Engineer: The target is a bacterial DUF4160 domain-containing protein: MPKISEFFGIRIFMYWNDHNPPHFHAEYNDLKALISIQDGVVIEGMLPNRQLKLVLAWCEIHKSELMENWLIAEQHGEIHKIKPLQ

The starting design is a 92-residue minibinder: NFRARMRALRSALSLITRIVSLIKRIFREAREEKEEKGLSDEEAEAVFADAREIAAIIVRDASDYLRENMGPLSPSTVRSLISLLHRLAANA

The two are predicted to dock like this:
């Protein structure tokens, strides 16, 4: 339900009131990874190299929007969608 | 106002720098993969073609972001920044 973007078969999720550090979840097929928003690195799990590079680039471009969503999520507010890669 | 324009310019240049650095890393990793795995020229070509495709996607999306999010800057300044991004990425 809390999908905030989707591109190239990669689905991006952010959950309400999740643990620190600020992160989002990326899923590709049956693989899952947690990505640190501020550090732009995988905290947990894995993605194939191609998909990881795409996710990290997207994260870098939209870092401010991702951090804004994280702060909203801490308050259990309404998280907004972020423009996908094209 | 002047301060908003300067903040936008700094933000745009910072983004361009970070994107170029990411692209340089992508190609460095492709070269390392070729060496570490002893790839044939044909296998290496496939790895570099993939890197080029990813870099193109990144540059296009970053260009769109600059176009959409640098409101204080004039359209000509934004076009110049996008041109700079393309030139630096092409040389990465």

How does it sit?

Analyst: Two binder helices lie against a mostly helical site. On the first, I19, L22 and I26 rest against target I61, A57 and K53 respectively, while R18 and E29 form salt bridges with target E60 and K53. On the second, D50, E53 and I54 surround target R50, I57 meets target F8, L54 and L85, and D61 and Y65 touch target I61. All structures and outcomes here are computed, with no experiment behind them.

Engineer: Is L22A tolerated without loss of affinity?

Analyst: Yes, predicted affinity is about the same. Alanine gives up leucine's contact with target A57, which seems to matter little here. The starting design stays.

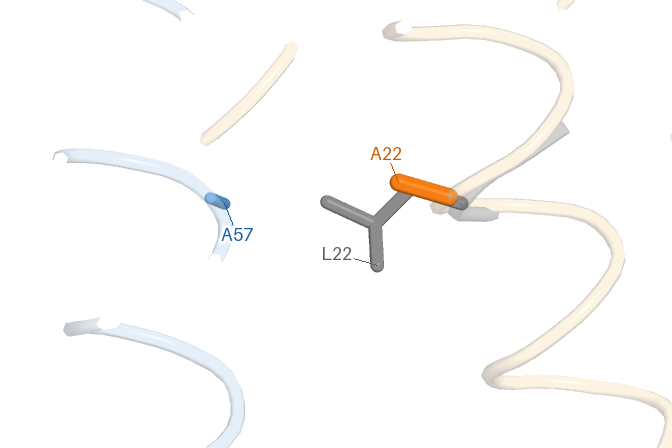
L22A beside target A57, with the old side chain gray, the new one orange and the target blue. In every panel, a dashed line is a polar contact in that particular model; some don't hold up in repeat predictions, and the text doesn't count them.

Engineer: What does I54T do to affinity?

Analyst: It raises predicted affinity. Isoleucine lies against target R50 and K53, whereas threonine hydrogen-bonds to target R50 and touches target L54. Having both a hydroxyl and a methyl may suit this partly polar spot, though contacts also shift elsewhere. This mutant becomes the best design so far.

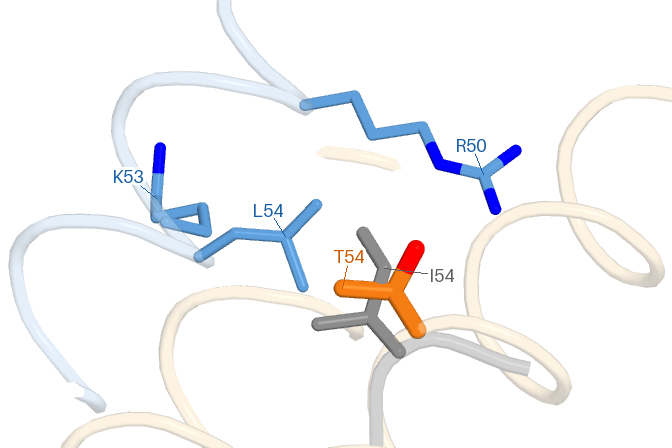
I54T with target R50, K53 and L54.

Engineer: Should I16M with T54I be considered a gain-of-binding mutant?

Analyst: No, it is predicted to lose binding. Binder position 16 has no stable target contact either way, while restoring isoleucine removes the hydrogen bond to target R50. That is the likelier cause, given the result for I54T alone.

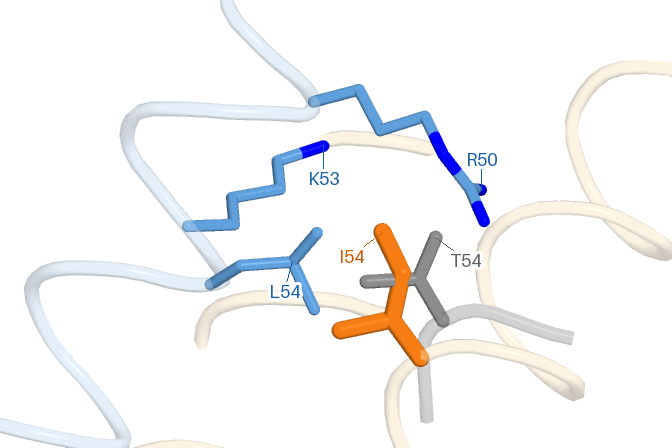
T54I with target R50, K53 and L54.

Engineer: Is I57E tolerated?

Analyst: No, modelled affinity falls sharply. Glutamate forms a salt bridge with target R50 but abandons the packing against target F8 and L54. A charged group is probably a poor partner for that hydrophobic patch.

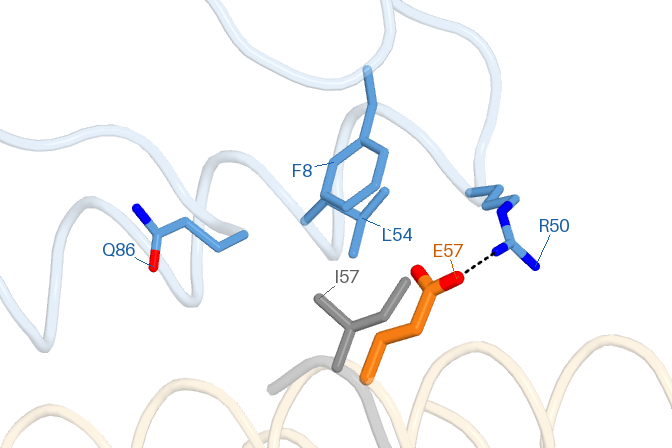
I57E with target F8, R50, L54 and Q86.

Engineer: What does R25K do to affinity?

Analyst: It greatly reduces predicted affinity. Both side chains lie against target K53, and lysine even avoids arginine's close approach to that like charge. The contacts do not explain the loss.

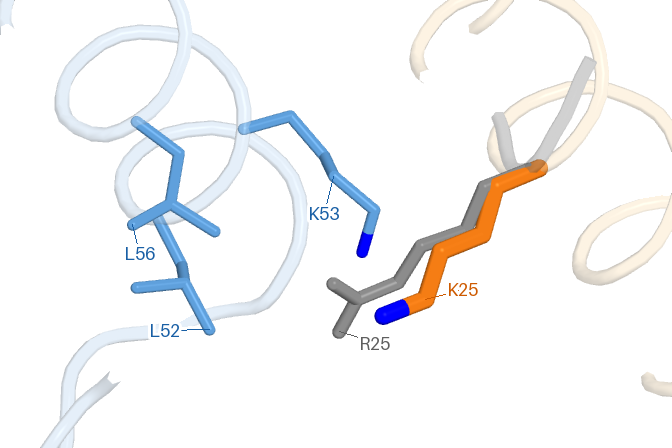
R25K with target L52, K53 and L56.

Engineer: Does A51V with T54I count as a gain of binding?

Analyst: No, computed binding is about level. Binder position 51 makes no lasting target contact, and both the hydrogen bond to target R50 and binder E29's salt bridge disappear. Why that costs nothing here is unclear, but threonine's advantage may depend on its neighbours. The best design so far keeps A51 and T54.

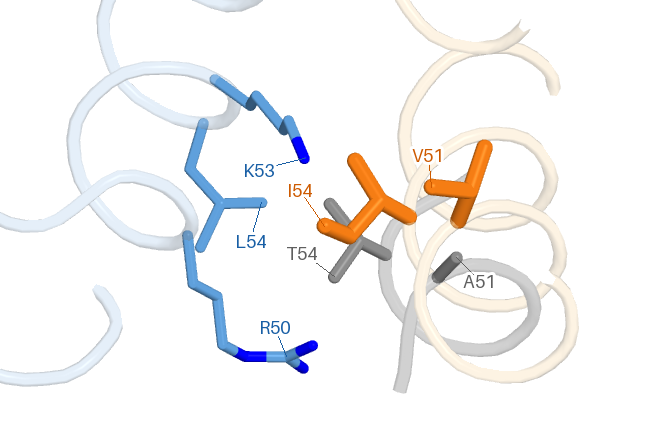
T54I and A51V with target R50, K53 and L54.

Engineer: Can the binder take Y65L without losing affinity?

Analyst: No, a large loss is predicted. Leucine still touches target I61, but binder A62 no longer does. The broad aromatic ring may help seat this part of the helix in a way leucine cannot.

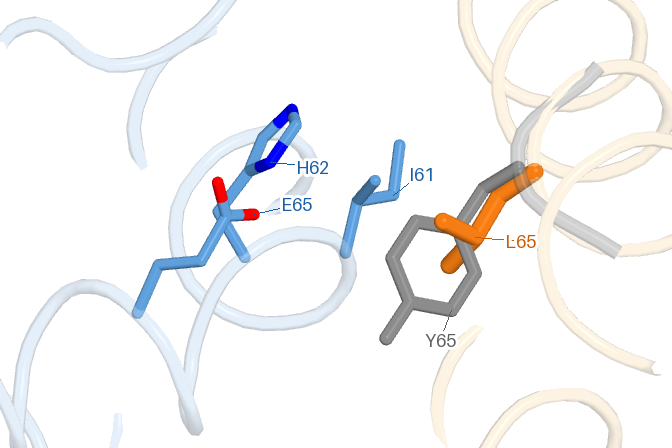
Y65L with target I61, H62 and E65.

Engineer: How does E29I affect affinity?

Analyst: Predicted affinity drops steeply. Isoleucine only grazes target K53, where glutamate makes a salt bridge. Binder L22 also loses target L56, and binder D61 its hydrogen bond to the target Q86 backbone, so the charge pair may help position the whole binder.

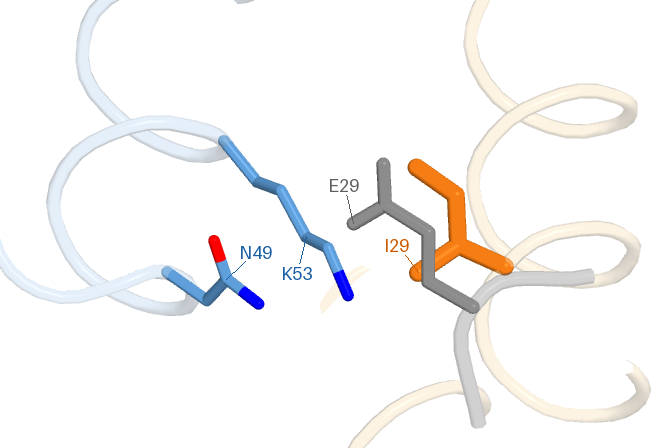
E29I with target N49 and K53.

Engineer: Is E29D with D61L a gain-of-binding mutant?

Analyst: No, modelled binding weakens. Aspartate preserves the salt bridge with target K53. Leucine rests against target L85 and Q86 but cannot make the backbone hydrogen bond, and binder I57 loses target F8. Either the shorter acid or the missing hydrogen bond could be responsible.

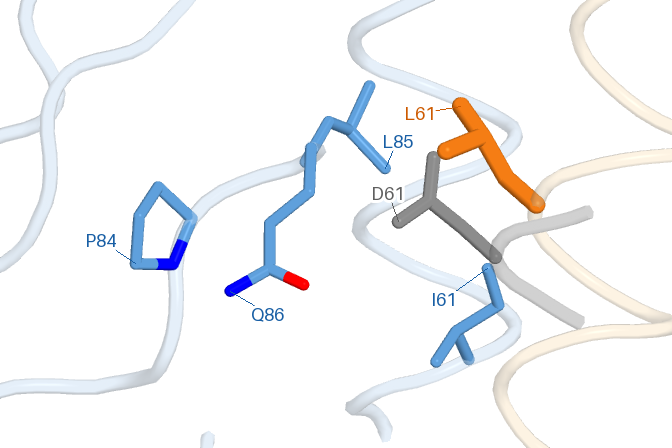
D61L with target I61, P84, L85 and Q86.

Engineer: Are I57A and Y65I tolerated together?

Analyst: No, expected affinity is far lower, and the binder has no reliable placement. Shrinking the side chains that cover target F8, L54 and I61 plausibly removes too much packing, but the two effects cannot be separated.

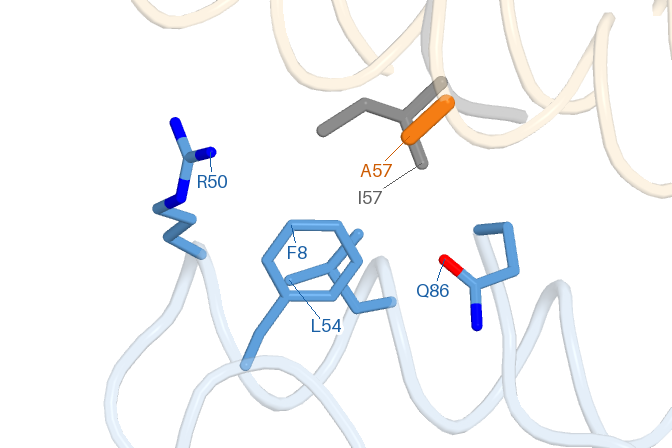
I57A with target F8, R50, L54 and Q86.

Engineer: What do L22R and Y65I do to affinity?

Analyst: They cut predicted affinity severely, again leaving the pose uncertain. Arginine puts a charge where leucine meets target K53, L56 and A57. However, this mutant also loses the tyrosine ring against target I61, so arginine cannot be singled out.

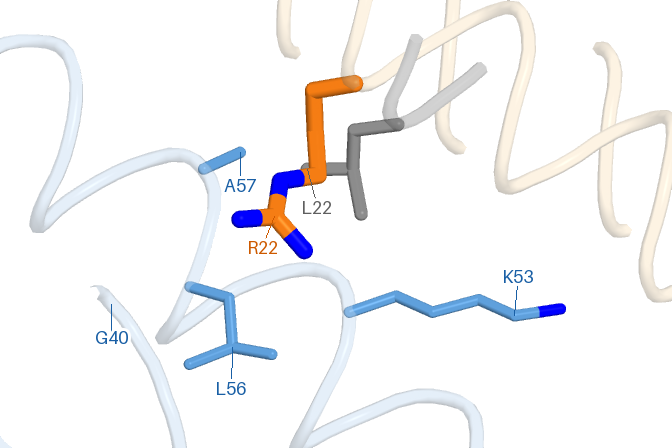
L22R with target G40, K53, L56 and A57.

Engineer: Should R60K be considered a gain of binding?

Analyst: No, it is a predicted loss. Arginine hydrogen-bonds to the backbone of target Q86, while the shorter lysine hardly reaches that residue. This alone does not establish the lost bond as the cause.

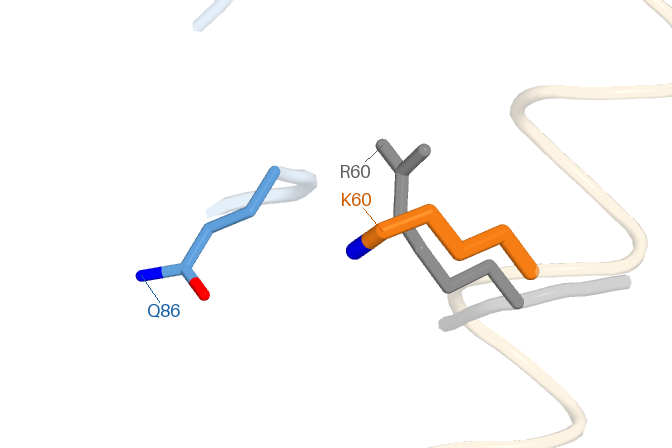
R60K with target Q86.

Engineer: Is R25I with E29R tolerated?

Analyst: No, computed affinity falls a long way. Both original residues contact target K53, and neither replacement holds on to the target. Reversing the charge that faces a lysine is plausibly harmful, though either substitution could contribute.

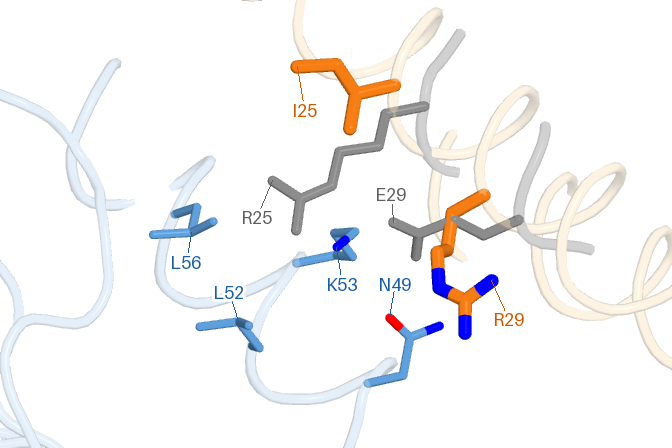
R25I and E29R with target N49, L52, K53 and L56.

Engineer: What does R60T do to affinity?

Analyst: It leaves predicted affinity about where it is. Threonine makes no persistent target contact, so the hydrogen bond from this position to target Q86 appears dispensable, and its loss cannot by itself explain the lysine result. Binder R60 is retained.

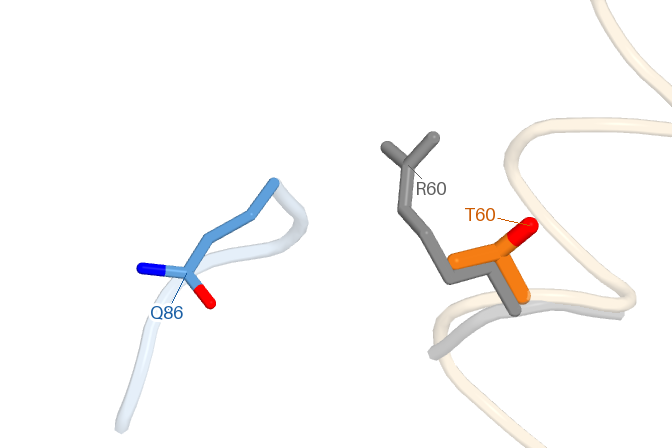
R60T with target Q86.

Engineer: Is I19Y a gain-of-binding mutant?

Analyst: No, predicted binding is much weaker, with no dependable pose. Isoleucine only brushes target A57, E60 and I61, but light contact need not mean spare room. Tyrosine may be too bulky to fit.

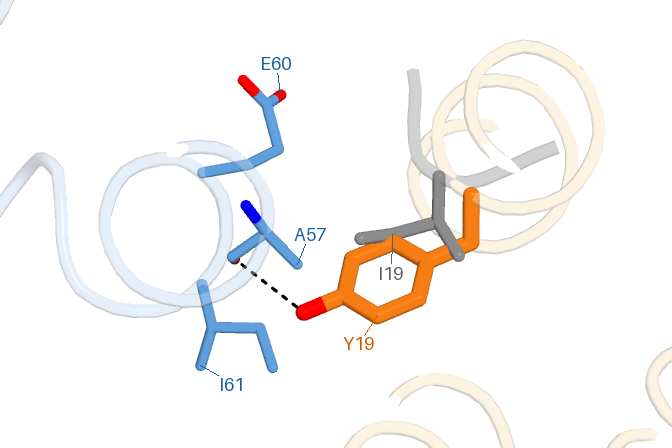
I19Y with target A57, E60 and I61.

Engineer: Are D50E and E53Q tolerated together?

Analyst: Yes, and predicted affinity even improves. Both salt bridges to target R50 go: binder E50 keeps the packing against it, and binder Q53 hydrogen-bonds to it. Less crowded negative charge may suit this spot, though neither substitution can be credited alone. Both join T54 in the best design so far.

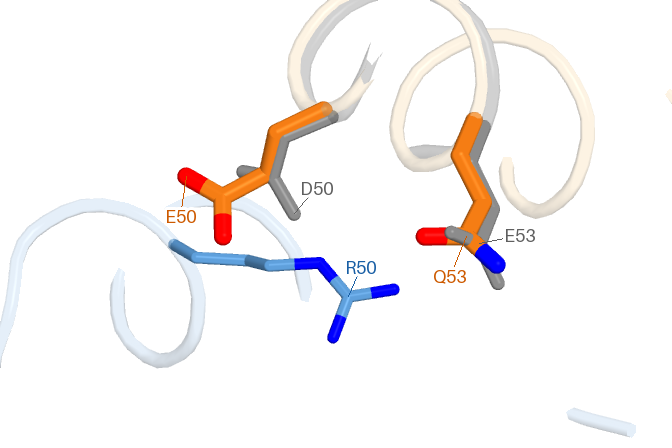
D50E and E53Q with target R50.

Engineer: How does D61N affect affinity?

Analyst: It raises modelled affinity and is carried forward. Asparagine keeps the contact with target L85 and the hydrogen bond to the target Q86 backbone, so the contacts offer no explanation. Possibly a neutral amide sheds water more easily than a carboxylate beside that leucine.

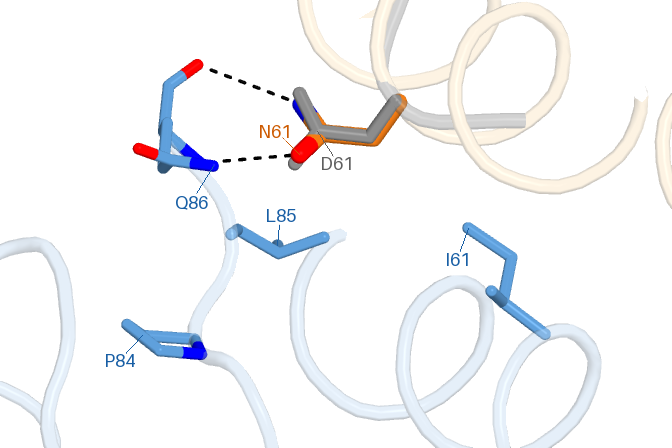
D61N with target I61, P84, L85 and Q86.

Engineer: Does I57T count as a gain of binding?

Analyst: No, it is predicted to be neutral. Threonine, branched like isoleucine, still sits against target F8 and L54, which suggests that keeping this packing is what matters. Binder I57 stays.

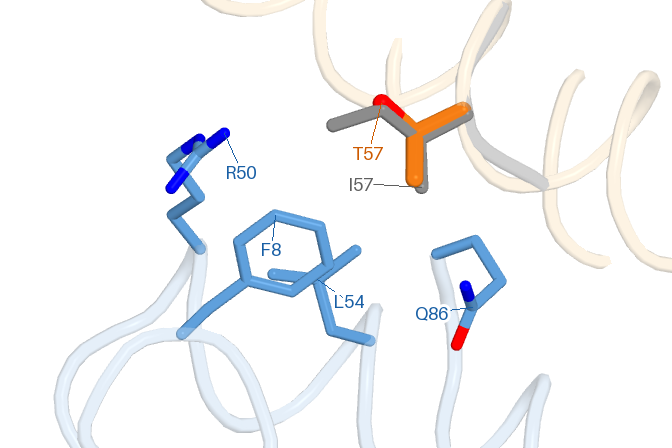
I57T with target F8, R50, L54 and Q86.

Engineer: Is V47I tolerated without loss of affinity?

Analyst: Yes, expected affinity is essentially unchanged. Neither side chain steadily engages the target, so the extra carbon probably has little to act on. Binder V47 stays.

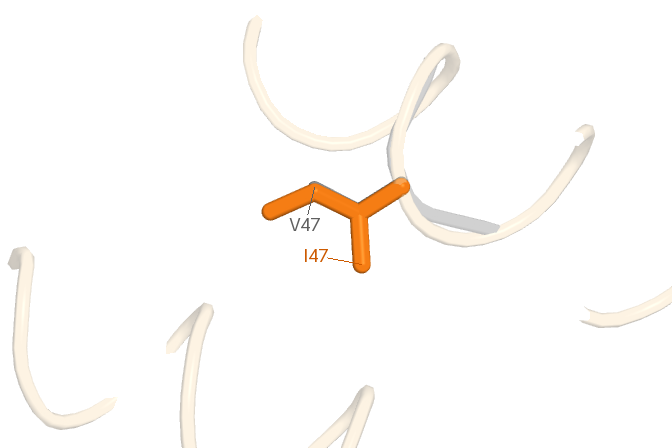
V47I, with no target residue near enough to be drawn.

Engineer: Which design is best overall?

Analyst: The one carrying D50E, E53Q, I54T and D61N. It ranks far above the start, with a confidently predicted interface, although binder Q53 is no longer among its steady contacts. Its sequence is: NFRARMRALRSALSLITRIVSLIKRIFREAREEKEEKGLSDEEAEAVFAEARQTAAIIVRNASDYLRENMGPLSPSTVRSLISLLHRLAANA

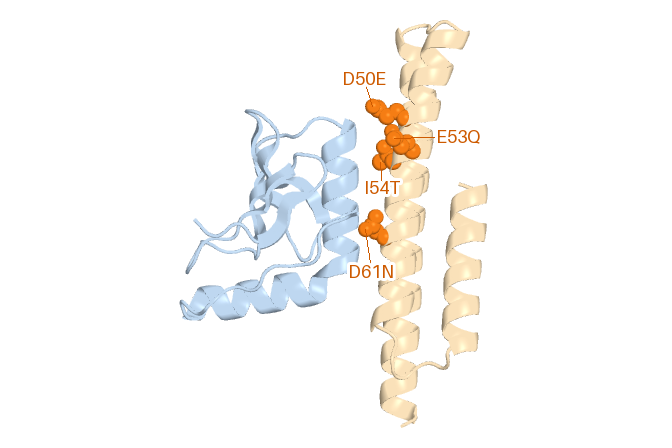
The final complex, with the target pale blue, the binder pale orange and side chains that differ from the start as orange spheres.

Engineer: What does this target want from a binder?

Analyst: The predictions favor a hydrophobic middle with polar edges. Binder L15, I19, L22, I58, A62 and Y65 cover the stretch around target A57 and I61, with tyrosine preferred at binder position 65. Target F8 and L54 suit a branched, uncharged residue at binder position 57. Target K53 is best served by binder E29 and R25, alongside I26.

Around target R50, the favored set is binder T54 with the E50 and Q53 pair. Beside target L85 and Q86, it is a neutral hydrogen-bonding residue, binder N61. Binder R18 and E68 pair with target E60 and K83, though no mutant probes their worth.

The predictions argue against an acid at binder position 57, a bulky ring at 19, removing the ring at 65 or the acid at 29, and even lysine for arginine at 25 or 60. Nor do they reward salt bridges for their own sake: the best design has given up those to target R50.